Student: The target is a MarR family DNA-binding transcriptional regulator from Actinomycetes. Its site is mostly helical, with an adjoining loop near the N-terminus.

Target sequence: MTATAEDPRWLDDGEMRAWRAYVIASELLRKQLNRELQDRHGLALADYEVLVRLSEQDGGQMRMAQLAGEVASSKSRLSHQIGRMETAGLVRRVECGDDARGVFAEITEAGRARLRETAPTHVAGVRAHLVDLLTAGDQTALAEIFERVLDHLGHPEH

Starting minibinder sequence: GGLEAALMLLRHGPRDKRQARETYKDVRAFIRSWADTEEEAEEMLAIIDDEFPRVIERLEELERR

The predicted pose of the binder on its target:
């Protein structure tokens, strides 16, 4: 097939191979890590990720809008998720009296305990299904590749 | 999810029939690994298997233009 000025710049065989591998592997890895947390702890990976992001903040809290961006979720979906997590005692909504820009999510002490309990399972999964399959050189390349993509997309640093 | 990723790869990625066939094979294997039950896998595969001939037909039309 000969490309014309009107045709998209299609992916060649090497580009397509890389793209397929990325899409498929990322979906399978995420599904597997979620299965392991659910099976062992009854905790969804998405909830684990919220706990991690909040725990990394001074004071354990983050604006809902910022958190949605950090976990790549919509505000609506995150709001329902936080509601369920709040019912489970892992987080709570906090209104900032000095900041009129919105609502914060805050990790509770129960949430921190849950994170400490479940983190070993998650780390073991990341090692078993990704990190331990890679050389040190592979790990460096992986980081550099995705850092370029994140920078291009404007993703805030952790 | 899994079905959305599979359809995206199949519909929008391949530039020619050889890539489409390679993608179809990979996507079918992906769906079998991704689905939680055999019933779910078969439902998703039915959708993928219905889509693949349409992808091939579309690529054949592009070759004739």
């Amino acid at each position: 097939m000969t490309a014309t000025a009107e045709d998209p710049r299609w992916l060649d065989d090497g580009e397509m191979r890389a793209w397929r591998a990325y899409v498929i592997a990322s979906e399978l890895l995420r599904k597997q890590l979620n299965r392991e947390l659910q099976d062992r702890h009854g905790l969804a990976l998405a909830d684990y990720e919220v706990l991690v992001r909040l725990s990394e903040q001074d004071g354990g809290q983050m604006r809902m809008a910022q958190l949605a961006g950090e976990v790549a979720s919509s505000k609506s979906r995150l709001s329902h998720q936080i509601g369920r997590m709040e019912t489970a005692g892992l987080v709570r909504r906090v209104e900032c009296g000095d900041d009129a820009r919105g609502v914060f999510a805050e990790i509770t002490e129960a949430g921190r305990a849950r994170l400490r309990e479940t983190a070993p399972t998650h780390v073991a999964g990341v090692r078993a299904h990704l990190v331990d399959l890679l050389t040190a050189g592979d790990q460096t390349a992986l980081a550099e590749i995705f850092e370029r993509v994140l920078d291009h997309l404007g993703h805030p640093e952790h | 999810g899994g079905l959305e990723a599979a359809l995206m790869l199949l519909r929008h990625g391949p530039r020619d029939k050889r890539q489409a066939r390679e993608t179809y094979k990979d996507v079918r294997a992906f769906i079998r690994s991704w689905a939680d039950t055999e019933e779910e896998a078969e439902e998703m595969l039915a959708i993928i298997d219905d889509e693949f001939p349409r992808v091939i037909e579309r690529l054949e039309e592009l070759e004739r233009r």

How do they meet?

Tutor: All structures and binding effects here are computed, not measured in a laboratory. The binder's first helix lays Met8 and Leu9 against a hydrophobic patch formed by target Trp19, Val23 and Ile24. Its second helix runs from target Asp13 past Arg20 to Lys31 and Arg35. Each trial modifies the best binder so far, the incumbent.

Student: What does Phe30→Met do?

Tutor: Predicted affinity decreases sharply. Binder Phe30, on the second helix, rests against target Ile24, Glu27 and Leu28. The variant has no reliable placement, so the cause is unclear.

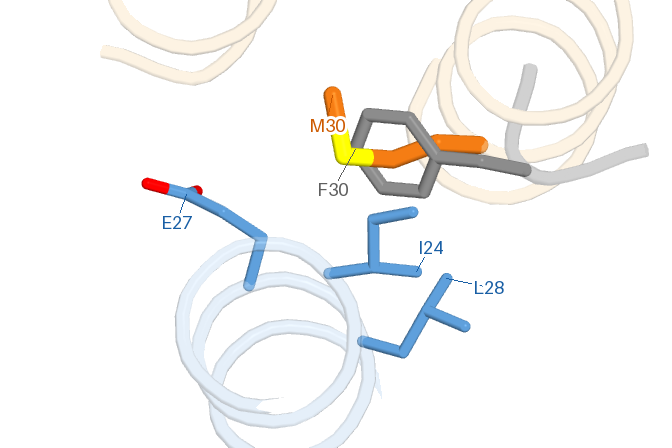
Phe30→Met beside target Ile24, Glu27 and Leu28, with the old side chain gray, the new one orange and target residues blue. Dashes in these pictures mark polar contacts in a single prediction; the description keeps to bonds found in a majority of the models.

Student: And Gln19→Glu/Asp36→Asn/Leu62→Val?

Tutor: The modelled interaction gets much weaker, with no dependable pose. Binder Gln19 hydrogen-bonds to target Asp13 and the Leu11 backbone, and touches target Met16. Binder Asp36 forms salt bridges with target Lys31 and Arg35, while binder Leu62 has no consistent contact. Glutamate may repel target Asp13 and asparagine forfeits a charge, but neither effect is isolated.

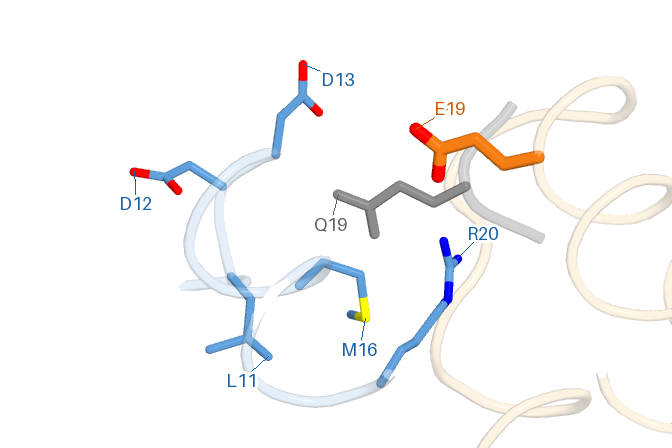
Gln19→Glu near target Leu11, Asp13 and Met16.

Student: What about Asp26→Met?

Tutor: It is expected to reduce affinity greatly. A salt bridge from the second helix to target Arg20 gives way to packing against target Arg20 and Ile24. Nonpolar contact apparently cannot replace that charge pair.

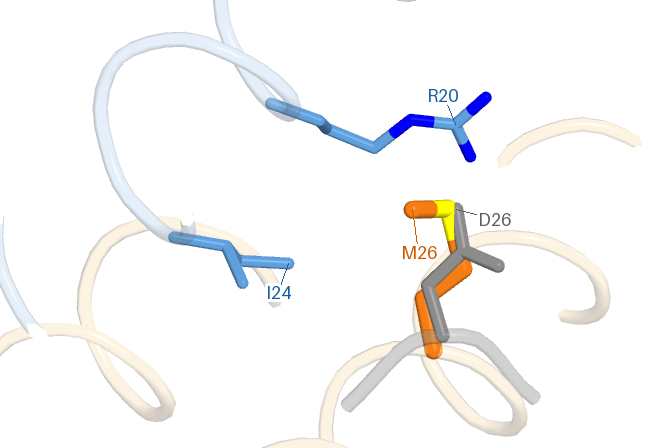
Asp26→Met with target Arg20 and Ile24.

Student: How does Thr23→Val/Phe30→Leu fare?

Tutor: Predicted affinity decreases steeply, and the pose is uncertain. Valine lacks the hydroxyl that lets binder Thr23 hydrogen-bond to target Arg20, and leucine offers less packing surface than phenylalanine. Either could matter.

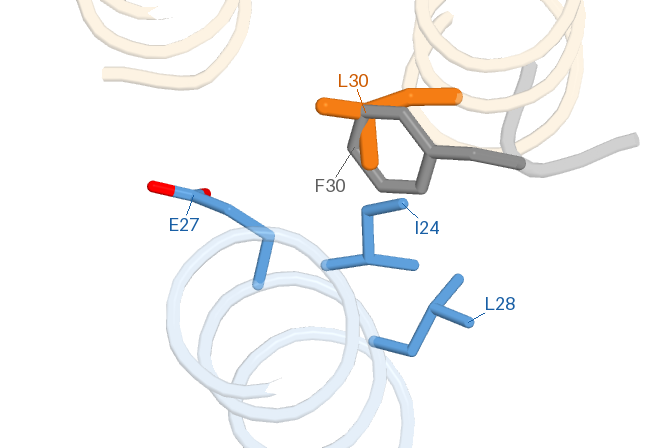
Phe30→Leu with target Ile24, Glu27 and Leu28.

Student: What follows from Gly1→Asp/His12→Asn/Arg15→Lys?

Tutor: Predicted affinity increases, making this the incumbent. Binder positions 1 and 12 still only graze target Glu27 and Trp10, respectively. In the binder's loop, Lys15 keeps arginine's contact with target Trp10 but here lacks those with target Asp12 and Asp13. These contacts do not explain the gain.

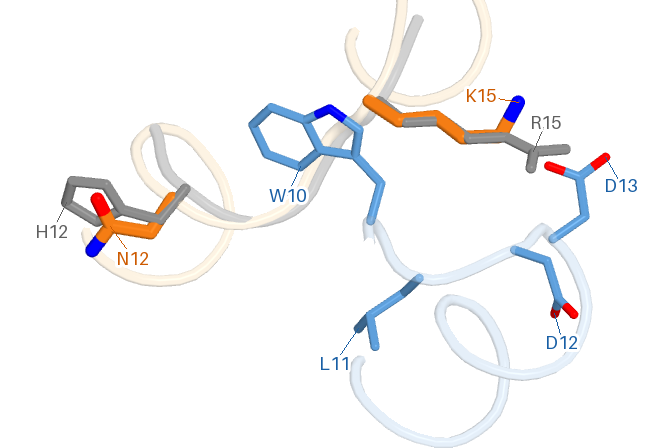
Arg15→Lys/His12→Asn near target Trp10, Asp12 and Asp13.

Student: And Phe30→Met on this incumbent?

Tutor: The modelled interaction gets stronger, and the substitution is kept. Flexible, nonpolar methionine covers target Ile24, Glu27 and Leu28 as the ring does, although binder Ser33 loses contact with target Leu28. The contacts do not explain the reversal from the first trial, but it shows that a substitution's predicted effect can depend on the surrounding sequence.

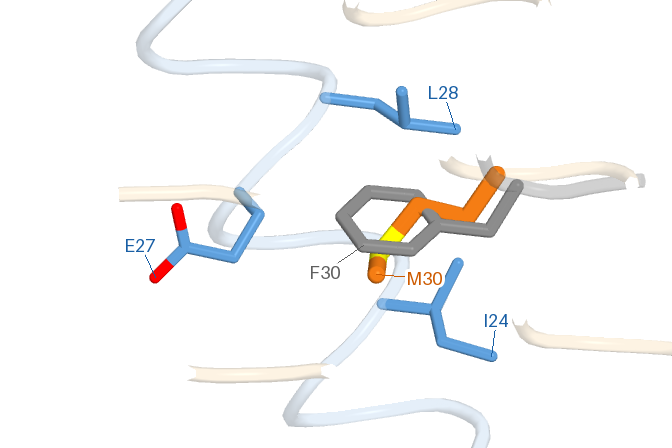
Phe30→Met alongside target Ile24, Glu27 and Leu28.

Student: What happens with Ala5→Pro/Lys15→Val/Glu22→Arg?

Tutor: Predicted affinity decreases greatly, and no convincing pose emerges. In the incumbent, Ala5 touches target Glu27, Lys15 lies against target Trp10 and Asp12, and Glu22 pairs with target Arg20. Proline could disturb the first helix, valine could lack reach, and arginine could repel target Arg20.

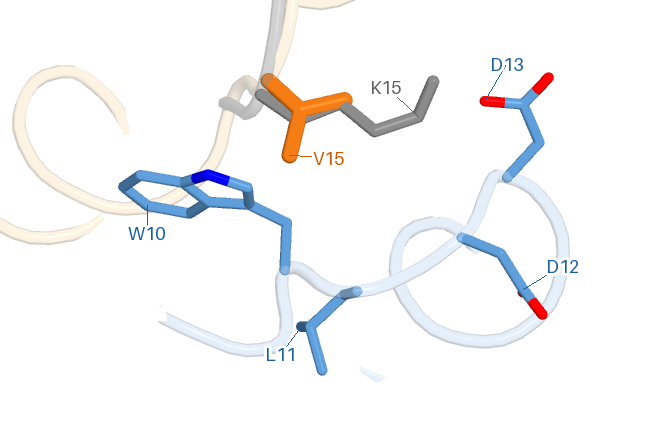
Lys15→Val overlaid on the earlier pose, near target Trp10, Asp12 and Asp13.

Student: How about Asn12→Ala/Gln19→Asn/Glu22→Gln?

Tutor: The modelled interaction gets far weaker. Binder position 12 stays peripheral, but Asn19 loses glutamine's hydrogen bonds and packing, perhaps because it is shorter. Neutral Gln22 also gives up the salt bridge to target Arg20, so the cost may be shared.

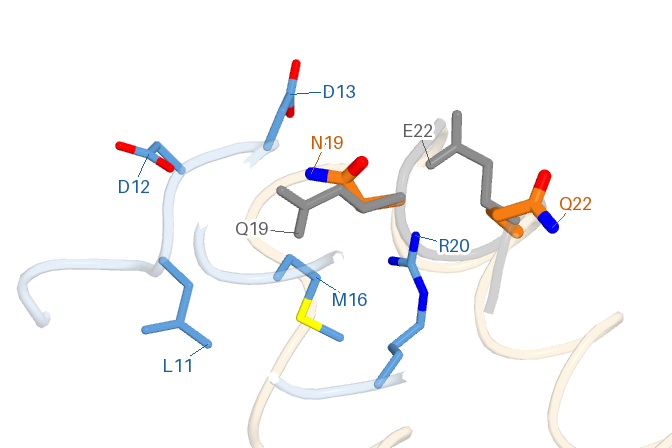
Gln19→Asn/Glu22→Gln with target Leu11, Asp13, Met16 and Arg20.

Student: What does Arg18→Glu/Ser33→Lys do?

Tutor: The pair is expected to enhance affinity and is carried forward. Binder Lys33 retains the backbone hydrogen bond to target Arg35 and adds packing against target Leu28, plausibly through its long hydrocarbon stem. Binder position 18 has no persistent contact before or after, though it may still contribute.

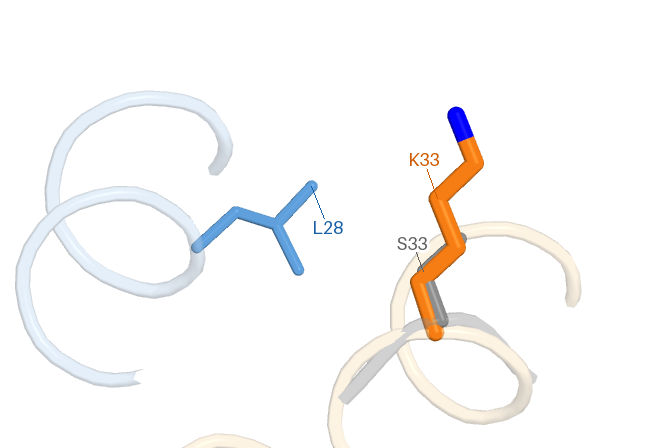
Ser33→Lys beside target Leu28.

Student: And Asn12→Met/Lys15→Leu?

Tutor: Predicted affinity decreases sharply. Binder Met12 reaches target Trp19, but Leu15 loses lysine's packing against target Trp10 and Asp12, along with the salt bridge it now makes to target Asp13. Binder Gln19 also releases the target Leu11 backbone. The added hydrophobic contact seems insufficient to offset these losses.

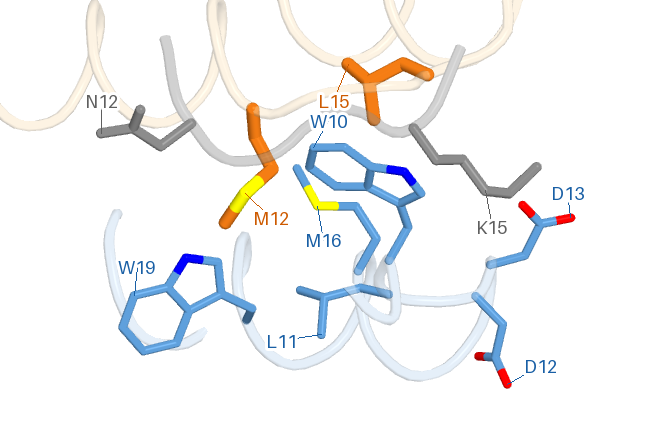
Lys15→Leu/Asn12→Met with target Trp10, Asp12, Asp13 and Trp19.

Student: What comes of Leu9→Ile/Gln19→Glu/Asp26→Lys?

Tutor: The modelled interaction gets much weaker, leaving the placement unresolved. Binder Leu9 nestles among target Trp19, Arg20, Val23 and Ile24, where isoleucine's branching may fit poorly. The other substitutions would put like charges beside target Asp13 and Arg20.

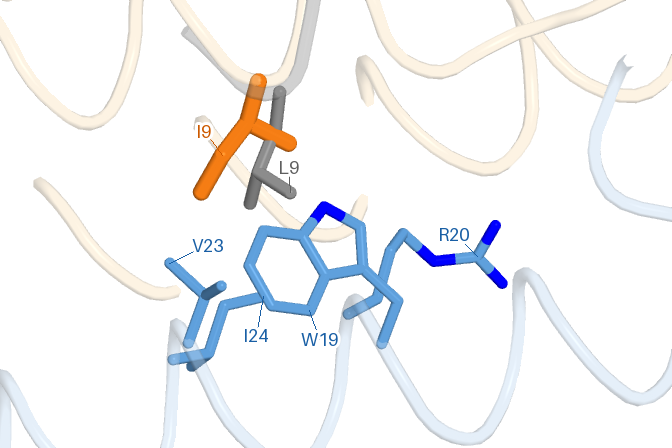
Leu9→Ile overlaid on the earlier pose, among target Trp19, Arg20, Val23 and Ile24.

Student: What about Gln19→His alone?

Tutor: It is expected to reduce affinity substantially. Histidine still hydrogen-bonds to target Asp13 but loses the target's Leu11 backbone and Met16, while binder Lys15 slips off target Asp12. The rigid ring apparently cannot reproduce glutamine's geometry.

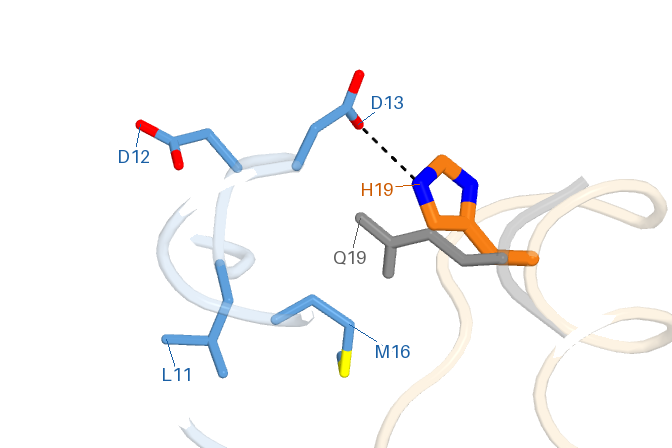
Gln19→His with target Leu11, Asp12, Asp13 and Met16.

Student: And Lys33→Asn/Ala35→Leu/Arg65→Phe?

Tutor: Predicted affinity decreases greatly, without a trustworthy pose. The incumbent's Lys33 and Ala35 backbones hydrogen-bond to target Arg35, while its Arg65 merely brushes target Glu6. Asparagine might lose the packing against target Leu28, or leucine might crowd the binder's loop.

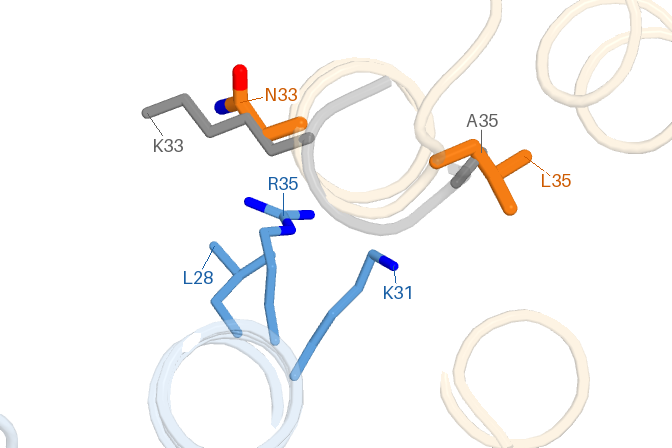
Lys33→Asn/Ala35→Leu near target Leu28, Lys31 and Arg35.

Student: How does Leu9→Arg/Gln19→Asn/Asp26→Glu fare?

Tutor: The modelled interaction gets far weaker, with no settled arrangement. Arginine brings charge to the hydrophobic patch, while the other substitutions keep their chemistry but alter their reach toward target Asp13 and Arg20. Any could be responsible.

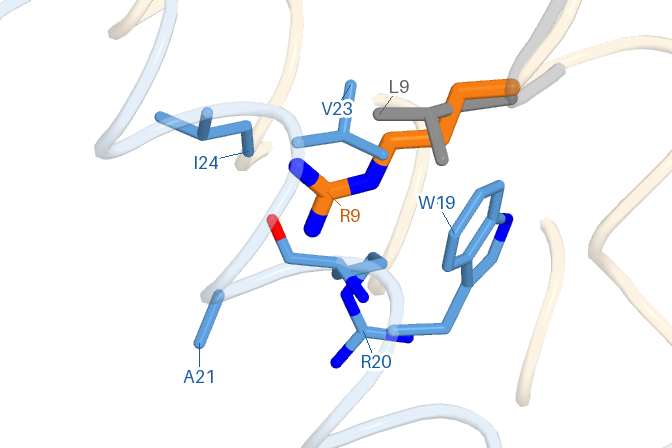
Leu9→Arg overlaid on the earlier pose, near target Trp19, Arg20, Val23 and Ile24.

Student: What happens with Leu9→Met/Pro14→Ile?

Tutor: Predicted affinity decreases. Binder Met9 keeps target Arg20, Val23 and Ile24 but misses target Trp19, which may explain the drop. Binder position 14 only skims target Trp10 and Met16 either way, although removing proline could loosen its loop.

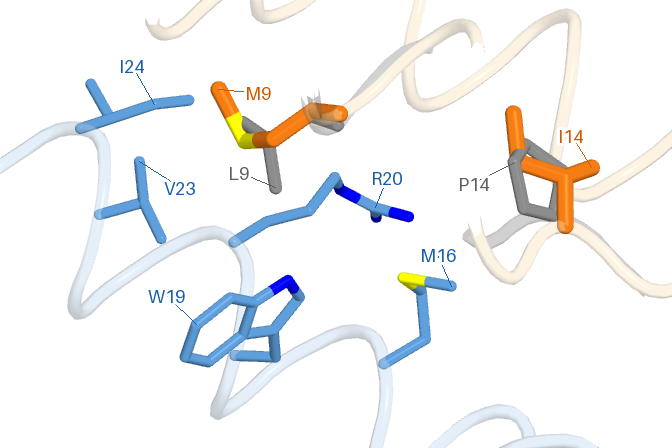
Leu9→Met/Pro14→Ile with target Met16, Trp19, Val23 and Ile24.

Student: And Gln19→Asp?

Tutor: This is expected to reduce affinity. Aspartate loses the hydrogen bonds to target Leu11 and Asp13, probably being too short and unfavorably charged. Binder Glu22 gains packing against target Arg20, but binder Lys15 loses contact with target Asp12.

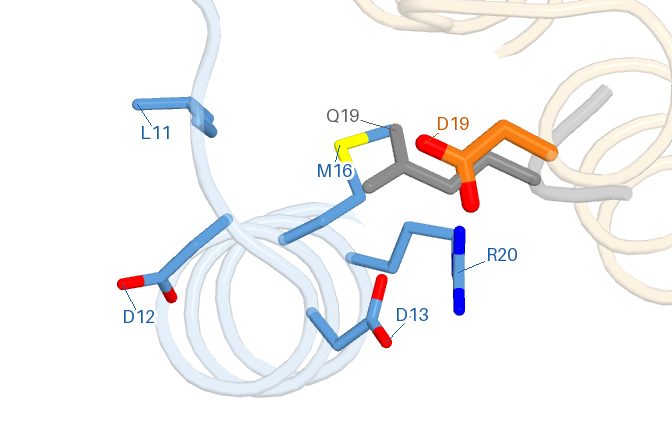
Gln19→Asp near target Leu11, Asp13, Met16 and Arg20.

Student: What does Leu9→Met/Lys15→Met/Ala35→Tyr do?

Tutor: Predicted affinity decreases steeply, and the binder cannot be placed reliably. Binder Met15 cannot form lysine's salt bridge to target Asp13, Met9 may again miss target Trp19, and tyrosine adds bulk near target Arg35. Their separate effects are unknown.

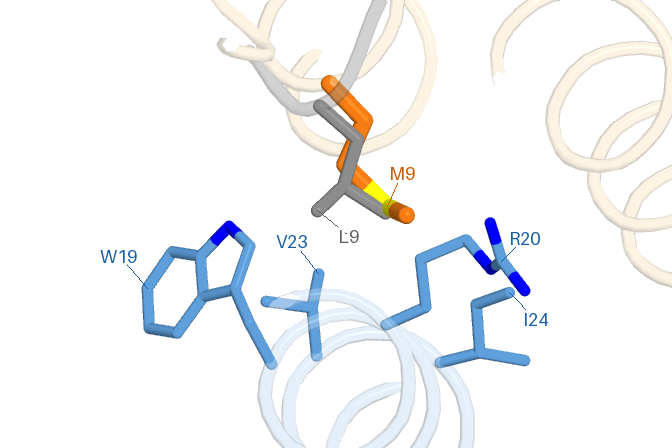
Leu9→Met among target Trp19, Arg20, Val23 and Ile24.

Student: And Leu9→Arg by itself?

Tutor: The modelled interaction gets much weaker, with no credible pose. Leucine's place against target Trp19, Val23 and Ile24 probably suits a positive charge poorly, especially beside target Arg20.

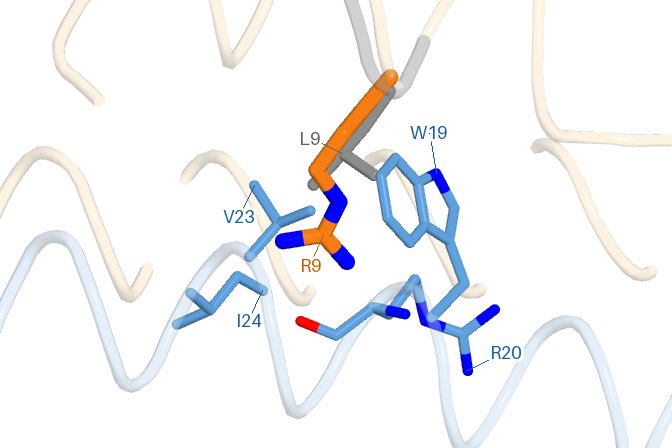
Leu9→Arg superimposed on the earlier pose, with target Trp19, Arg20, Val23 and Ile24.

Student: Which design is best overall?

Tutor: The incumbent carrying Gly1→Asp/His12→Asn/Arg15→Lys/Arg18→Glu/Phe30→Met/Ser33→Lys. Its predicted affinity is far above the starting binder's, and its interface is modelled with confidence.

Final sequence: DGLEAALMLLRNGPKDKEQARETYKDVRAMIRKWADTEEEAEEMLAIIDDEFPRVIERLEELERR

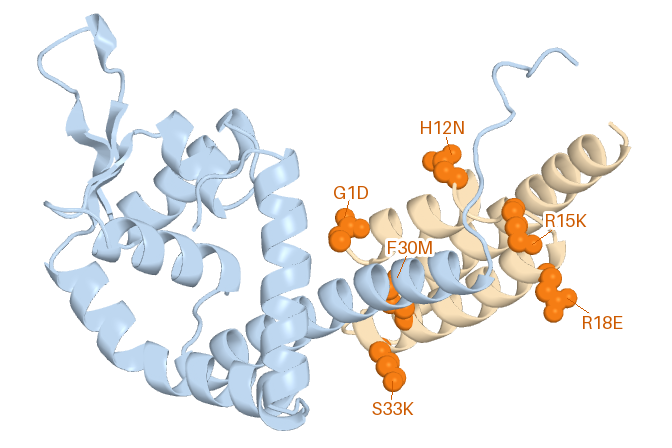
The final complex, with the target pale blue, the binder pale orange and side chains that differ from the start as orange spheres.

Student: What does this target want from a binder?

Tutor: The predictions favor leucine at binder position 9 for the hydrophobic patch, glutamine at 19 to bridge target Leu11 and Asp13, and aspartate at 26 to pair with target Arg20. At 30 they favor a sizeable nonpolar side chain, methionine in the final sequence context.

With less certainty, because the evidence comes from combined substitutions, they favor binder Lys15 by target Trp10 and Asp13, binder Glu22 and Thr23 around target Arg20, binder Lys33 against target Leu28, and binder Asp36 facing target Lys31 and Arg35. Binder Trp34 also lies against the target helix but is never varied.

They disfavor arginine at binder position 9, shortening or replacing the amide at 19, and trading salt bridges for hydrophobic contact.